# Replacements in a minibinder against a HigA family antitoxin

The starting design was a helical minibinder of 90 residues, set against a HigA family addiction module antitoxin from Desulfovibrionaceae. All structures and binding outcomes here were predicted by computer rather than measured.

Target sequence: MCAAIHPGEILREEYMAPLGLSANAFAIALGIPATRIHEILHEKRGVSTDTAMRLARYFGTDMEMWINLQAQYEACLLKRGRSSCGSSRIGLYRLPFSSYGKV

Starting design: SLEHLARQAAVILRYIEALLRLRGIDTSEVERYVEEIRRNPERAAEIADEALERLLRDVAPGDEELRREIEDLREKWRRIKREYEEAAAQ

Predicted structure:
């Protein structure tokens, strides 16, 4: 039986806390609603492709890492028998770790 | 910066932790490496290299999907290190 790691846990523990970033200031820097950031950090919302792109650009990290973390989390929920979660992209595989834009 | 490199090393290993948890495999070894990087960020590259080598060695024979995923992460990590070294040489 799997034990999932939500992308919000990684964002909170490896980035926000060590860097002393508040959720509100961070949301402004990313150009997205603060509620989206708060919900991700509380693990109530997943990381979308748009959010993954913004995180990668802000932190200088790989966009695909965020997308794949989300996919692994969703896969774990499915293995636990939570098929009623309503995801439209069930079964997505990880994206390759090839290049991504630093736009 | 060295702090950024150490953070990227830790995140790579946390990603592997997630892969192992998804498969129900023990995560204690990878968790120890993450903590060692946090306590010794100046050695992050050395620690991450050792961790990836050990994790690949410990992949069960025949679990080629897990092996490939960790190998892809090691190649990504090697790219991250090259970018850091190139920036440091500026």
């Amino acid at each position: 039986m799997c034990a999932a790691i939500h992308p919000g846990e990684i964002l909170r523990e490896e980035y926000m806390a060590p860097l002393g970033l508040s959720a509100n200031a961070f949301a402004i820097a990313l150009g997205i609603p603060a509620t989206r950031i708060h919900e991700i950090l509380h693990e109530k919302r997943g990381v979308s492709t748009d959010t993954a792109m913004r995180l990668a650009r802000y932190f200088g990290t790989d966009m695909e890492m965020w997308i794949n973390l989300q996919a692994q989390y969703e896969a774990c929920l499915l293995k636990r028998g939570r098929s009623s979660c309503g995801s439209s992209r069930i079964g997505l595989y990880r994206l390759p770790f090839s290049s991504y834009g630093k736009v | 910066s060295l702090e950024h490199l150490a953070r990227q090393a830790a995140v790579i290993l946390r990603y592997i932790e997630a892969l192992l948890r998804l498969r129900g495999i023990d995560t204690s070894e990878v968790e120890r490496y993450v903590e060692e990087i946090r306590r010794n960020p100046e050695r992050a590259a050395e620690i991450a290299d050792e961790a990836l080598e050990r994790l690949l060695r410990d992949v069960a024979p025949g679990d080629e999907e897990l092996r490939r995923e960790i190998e892809d992460l090691r190649e990504k990590w090697r790219r991250i290190k090259r970018e850091y070294e190139e920036a440091a040489a500026q």

Helix 1 made most of the interface. Binder R7 and V11 lay against target Y15, while binder R14 formed salt bridges with an acidic patch of target E9, E13 and E14. Binder Y15 sat among target M65, N68, L69, Q72 and F97. Further along, binder E17, A18 and R21 gathered around target I5.

From helix 2, binder R38 also paired with target E14. On helix 4, binder E69 and D72 met target R94, binder L73 touched target F97, and binder K76 paired with target D62.

## E69Q

Replacing binder E69 with glutamine weakened the modelled interaction relative to the start. This helix 4 position lost contact with target R94, as did binder D72. Removing a negative charge may have loosened the hold on that arginine.

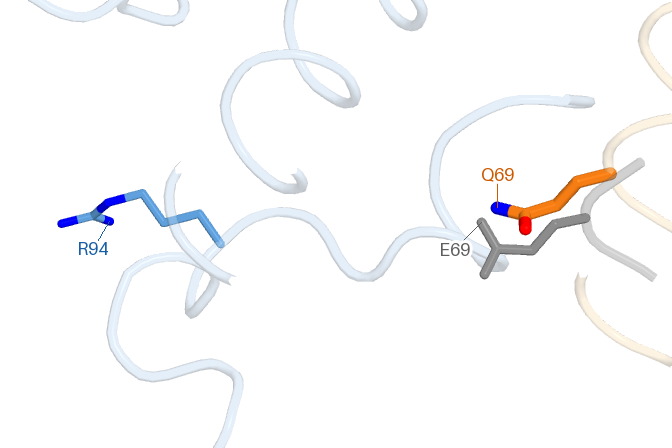
E69Q beside target R94, with the old side chain gray, the new one orange and the target blue. These views use one predicted model apiece and draw its polar contacts as dashes; the text follows the consensus of the predictions, so the two can differ.

## A18P, R21E, L22A and E69M

With these four replacements, the modelled interaction became much weaker. The binder could not be placed reliably. Proline may have distorted helix 1 beside target I5, but the individual effects could not be separated.

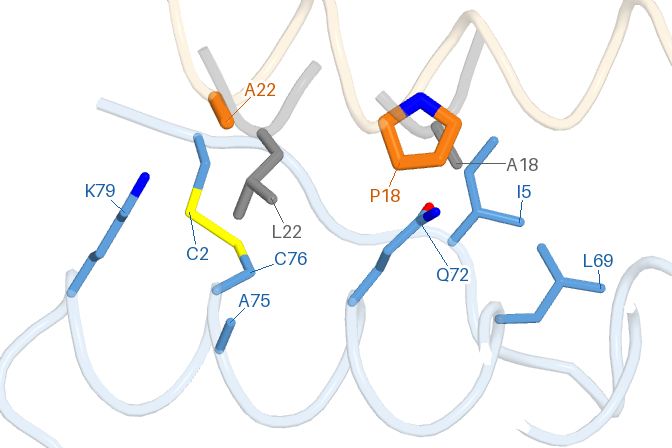
L22A and A18P, overlaid on the earlier pose, near target C2, I5, C76 and K79.

## A10I

A10I, in helix 1, strengthened the modelled interaction and became the running best. The contacts did not explain why: both side chains only grazed target E14. Binder E69 and D72 even lost target R94, so losing those contacts did not always mean a weaker design.

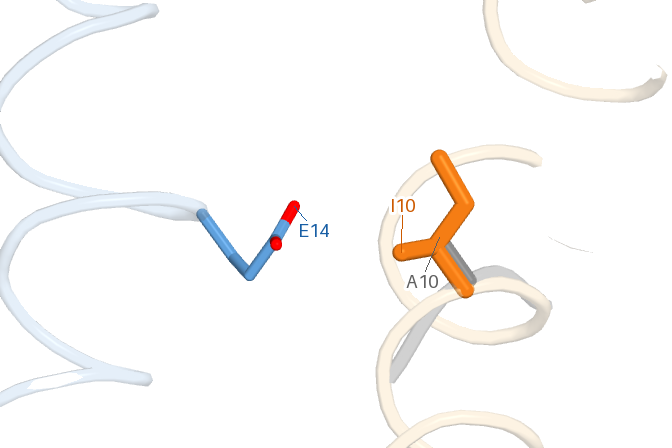
A10I beside target E14.

## I12L

The modelled interaction grew stronger with I12L, which was carried forward. Isoleucine had brushed target M65 from helix 1, and leucine made no lasting target contact, leaving the gain unexplained.

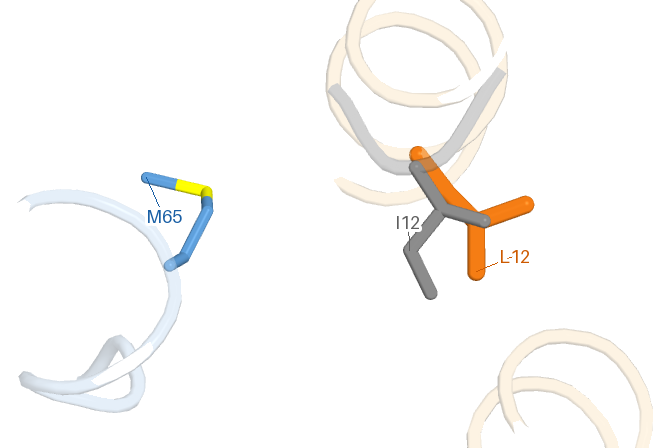
I12L near target M65.

## V11A

V11A made the modelled interaction much weaker. From helix 1, valine had nestled against target I10, E14, Y15 and M65, whereas alanine reached only Y15 and M65. Binder R7 also lost its hydrogen bond to the backbone of target E14. A methyl group probably underfilled this largely hydrophobic site.

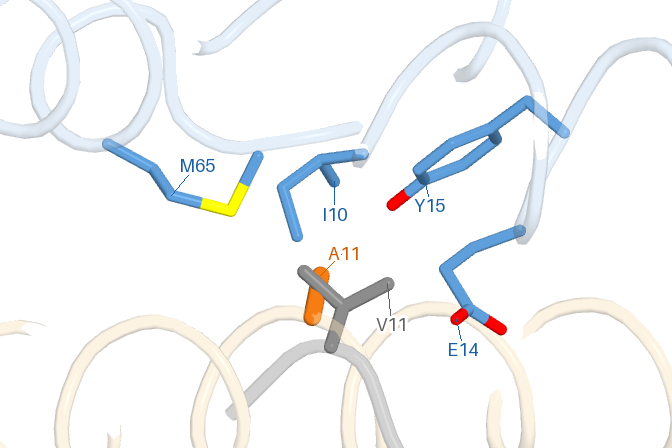
V11A among target I10, E14, Y15 and M65.

## L22A

Shortening binder L22 to alanine gave a weaker modelled interaction. Late in helix 1, leucine had rested on target A75, C76 and K79, while alanine only skimmed target C2 and Q72. Binder Y15 also lost its hydrogen bonds, suggesting that leucine helped seat the helix.

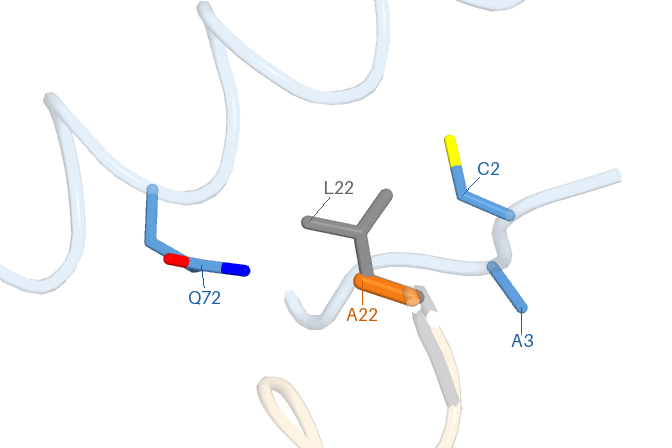
L22A near target C2, A3 and Q72, with the old binder overlaid on the new pose.

## E17P

Proline in place of binder E17 sharply weakened the modelled interaction. The position lost target I5, the binder shifted, and binder V11 left target Y15. Proline lacks the backbone amide hydrogen that a helix relies on, so it probably disturbed helix 1.

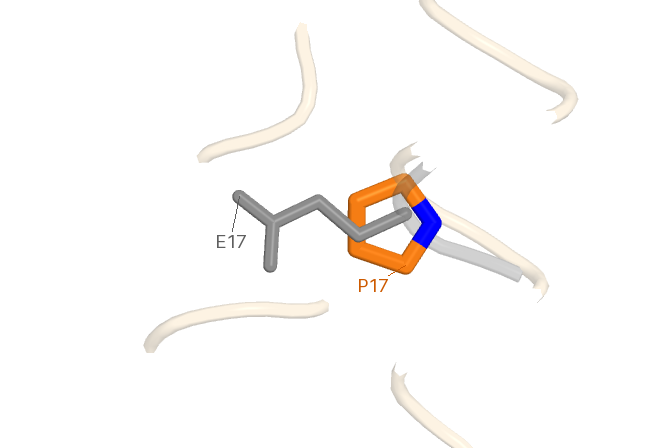
E17P, with the old binder overlaid on the new pose.

## R14S

The modelled interaction was far weaker after R14S, and no dependable pose emerged. Arginine had reached from helix 1 to target E9, E13 and E14 while lying against target I10. Serine presumably lacked both the length and the charge for this patch.

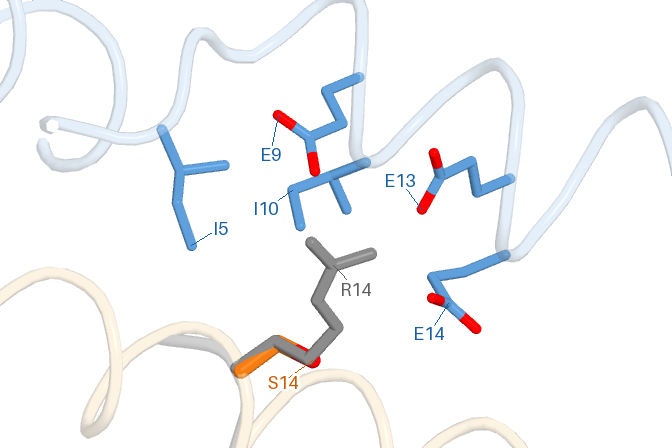
R14S, overlaid on the earlier pose, near target E9, I10, E13 and E14.

## H4L, R7V, E17M and L19Y

Together, these helix 1 replacements left the modelled interaction much weaker. Binder L4 gained target Y15, but V7 lacked the arginine's hydrogen bond to the target backbone. Binder M17 lost target I5, and binder Y19 hardly reached target Q72. The losses apparently outweighed the gains, though no single replacement could be blamed.

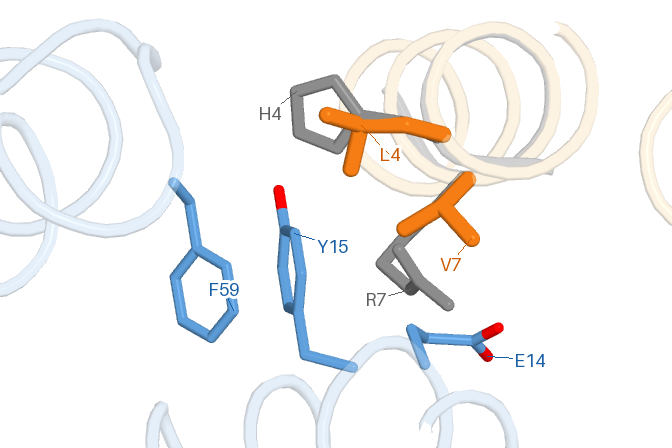
R7V and H4L near target E14, Y15 and F59, with the old binder overlaid on the new pose.

## I10R, L19N, R21K and D72E

This design had a stronger modelled interaction, and all four replacements entered the running best. In a shifted pose, binder R10 formed a salt bridge with target E14, and binder N19 hydrogen-bonded to target Q72. Binder K21 stayed against target A3 and I5, adding a hydrogen bond between its backbone and that of A3.

On helix 4, the longer E72 paired with target R94. Binder Y15 and L73 also gained contact with target F97. Better charge pairing plausibly helped, but this design alone could not apportion credit.

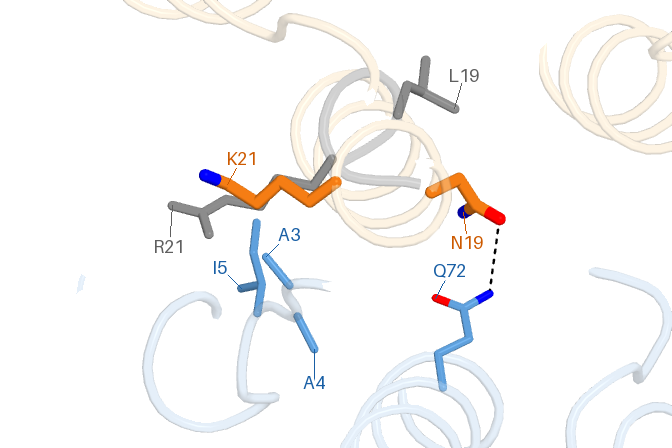
R21K and L19N with target A3, A4, I5 and Q72.

## A18P

On its own, A18P greatly weakened the modelled interaction. Alanine had sat on target I5, whereas proline met target A3 and A4 in a shifted pose. Binder Y15 lost target M65, N68 and F97, suggesting that a disturbance in helix 1 had spread to the neighboring turn.

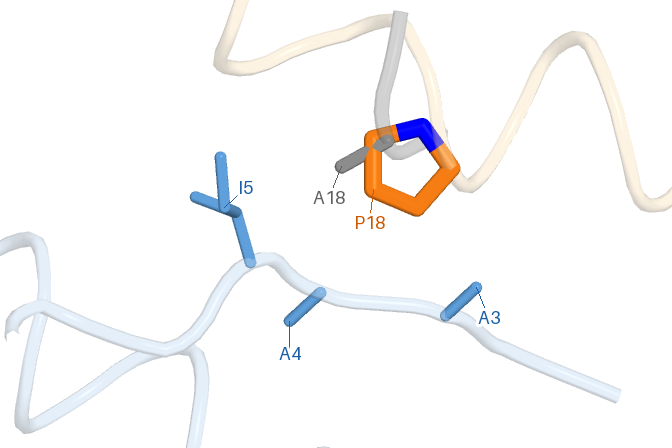
A18P near target A3, A4 and I5, with the old binder overlaid on the new pose.

## R10A, K21R, R54W and E72D

A much weaker modelled interaction followed these replacements. The pose shifted, binder positions 10 and 72 lost their salt bridges to target E14 and R94, and position 21 lost its backbone bond to target A3. Position 54, on helix 3, had no stable target contact either way. The lost polar links were a plausible cause, though an effect of the tryptophan could not be excluded.

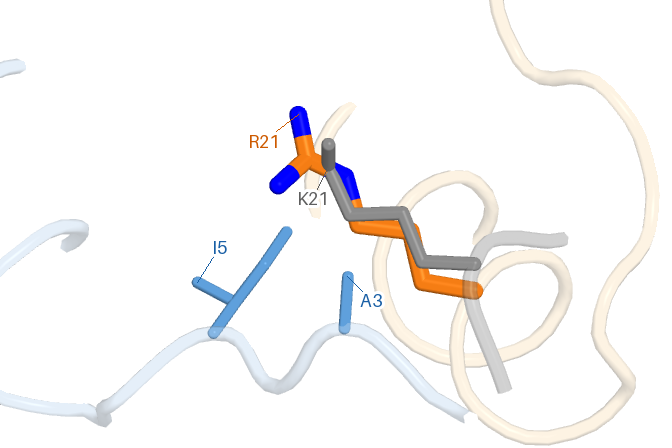
K21R beside target A3 and I5.

## R38H

Histidine at binder position 38 weakened the modelled interaction. The salt bridge from helix 2 to target E14 disappeared, probably because histidine is shorter than arginine and mostly uncharged at neutral pH.

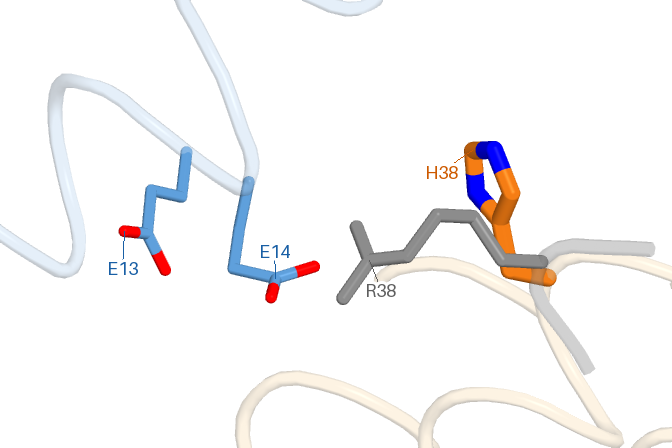
R38H near target E13 and E14.

## N19L

Returning binder N19 to leucine left the modelled interaction essentially unchanged, and the running best kept asparagine. Its hydrogen bond to target Q72 gave way to a glancing contact, so that bond probably contributed little to the earlier joint gain.

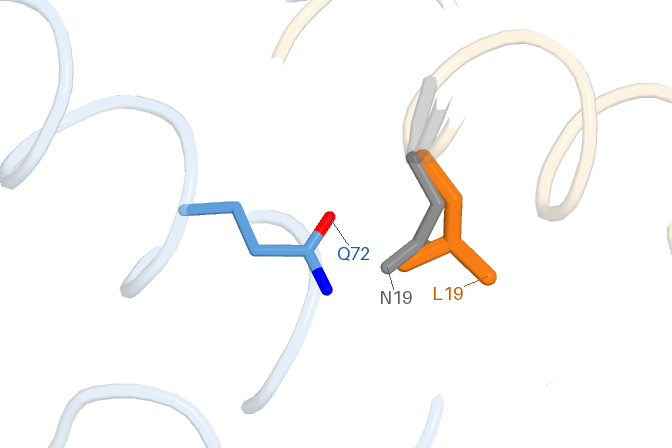
N19L beside target Q72.

## R7F

The modelled interaction became far weaker with R7F. Early in helix 1, phenylalanine still met target E14 and Y15, but exchanged target L19 for F59 as the binder shifted. A flexible, positive side chain may have suited the edge of the acidic patch better than a rigid ring.

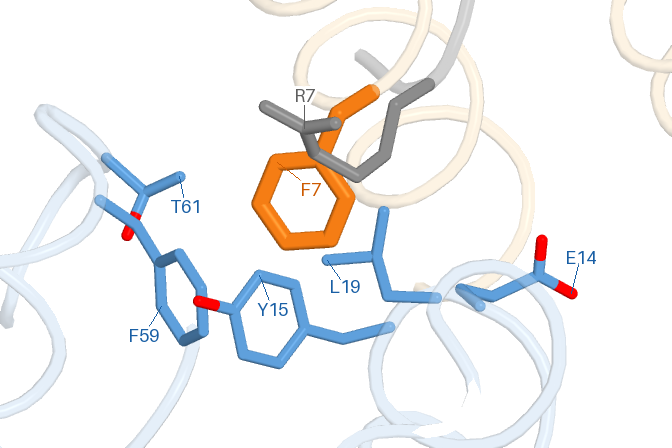
R7F among target E14, Y15, L19 and F59.

## A18L

Enlarging binder A18 to leucine made the modelled interaction much weaker, with no trustworthy placement of the binder. Together with the proline result, this suggested that the space against target I5 called for a residue both small and comfortable in a helix.

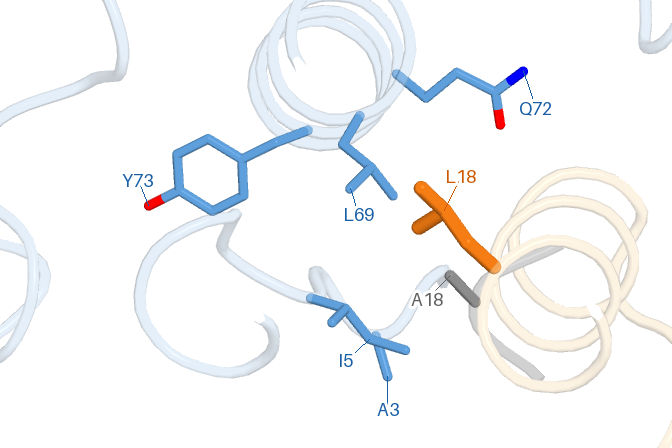
A18L near target A3, I5, L69, Q72 and Y73.

## H4Y, V11I, Y15V and E72N

This combination weakened the modelled interaction greatly. The binder adopted a different pose, with its I11 on target I10 and its V15 on target I5, while its Y4 and N72 made no persistent contact. Losing the ring of binder Y15 may have mattered, but that replacement was not isolated.

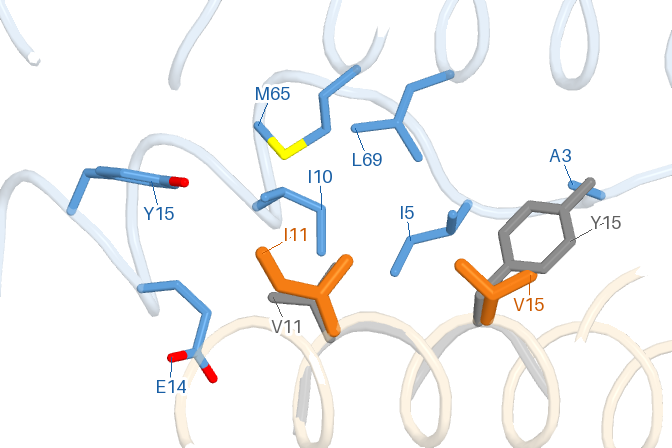
Y15V and V11I near target I5, I10, M65 and L69, with the old binder overlaid on the new pose.

## Y15F

Replacing binder Y15 with phenylalanine produced a far weaker modelled interaction. The ring still lay against target N68, L69 and F97, but the hydrogen bond to N68 and the contact with target M65 were gone. The side chains differ only by a hydroxyl, which likely anchored the ring in this partly polar site.

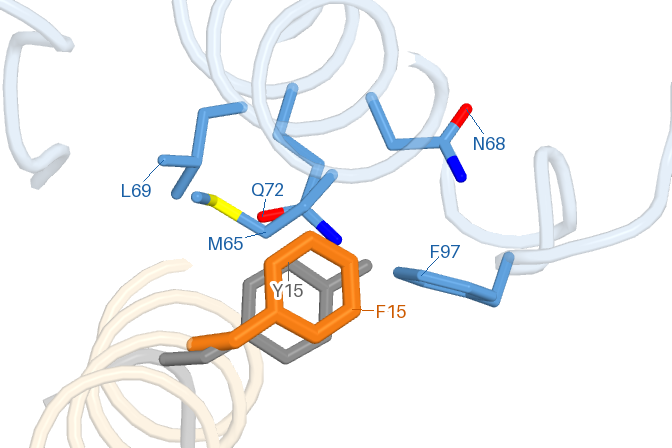
Y15F among target M65, N68, L69, Q72 and F97.

## R10S

With R10S, the modelled interaction got weaker. Serine hydrogen-bonded to target E14 where arginine had formed a salt bridge. A neutral bond apparently did not make up for the charge pair.

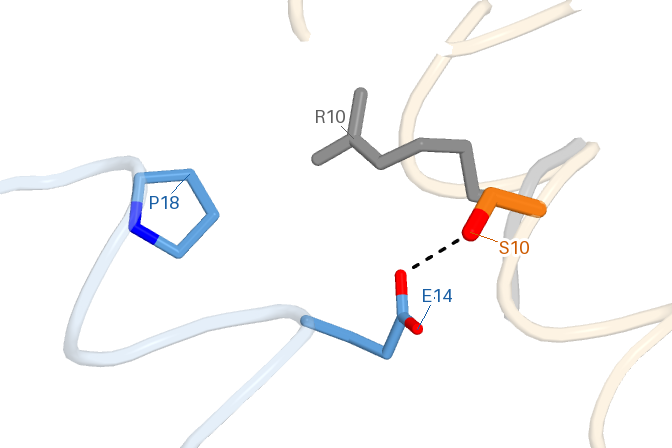
R10S near target E14 and P18.

## The final design: A10R, I12L, L19N, R21K and D72E

The best design overall came from A10I, then I12L, then I10R, L19N, R21K and D72E together. Its modelled interaction was much stronger than that of the start, and its interface was predicted with confidence.

Final sequence: SLEHLARQARVLLRYIEANLKLRGIDTSEVERYVEEIRRNPERAAEIADEALERLLRDVAPGDEELRREIEELREKWRRIKREYEEAAAQ

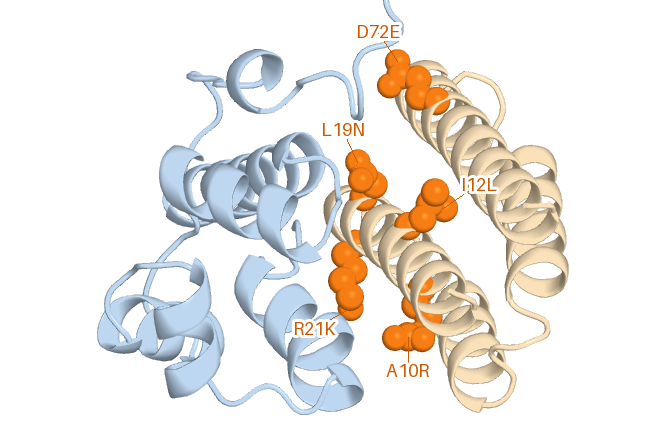
The final complex, with the target pale blue, the binder pale orange and side chains that differ from the start as orange spheres.

## What this target wants from a binder

The predictions favored an intact helix 1 with long, positive side chains facing the acidic patch around target E14: binder R7, R10 and R14, supported by R38 from helix 2. They also favored valine at binder position 11 against target Y15 and M65, tyrosine at binder position 15 bonding to target N68, alanine at binder position 18 against target I5, and leucine at binder position 22.

Support was less direct for binder K21 and for the pairing of binder E72 with target R94, which arrived in a group. Glutamate was preferred to glutamine at binder position 69, leucine helped at 12 for no visible reason, and 19 accepted asparagine or leucine.

The predictions disfavored proline within helix 1, bulk at binder position 18, trimming positions 11 or 22 to alanine, replacing the arginines around target E14, and removing the hydroxyl of binder Y15.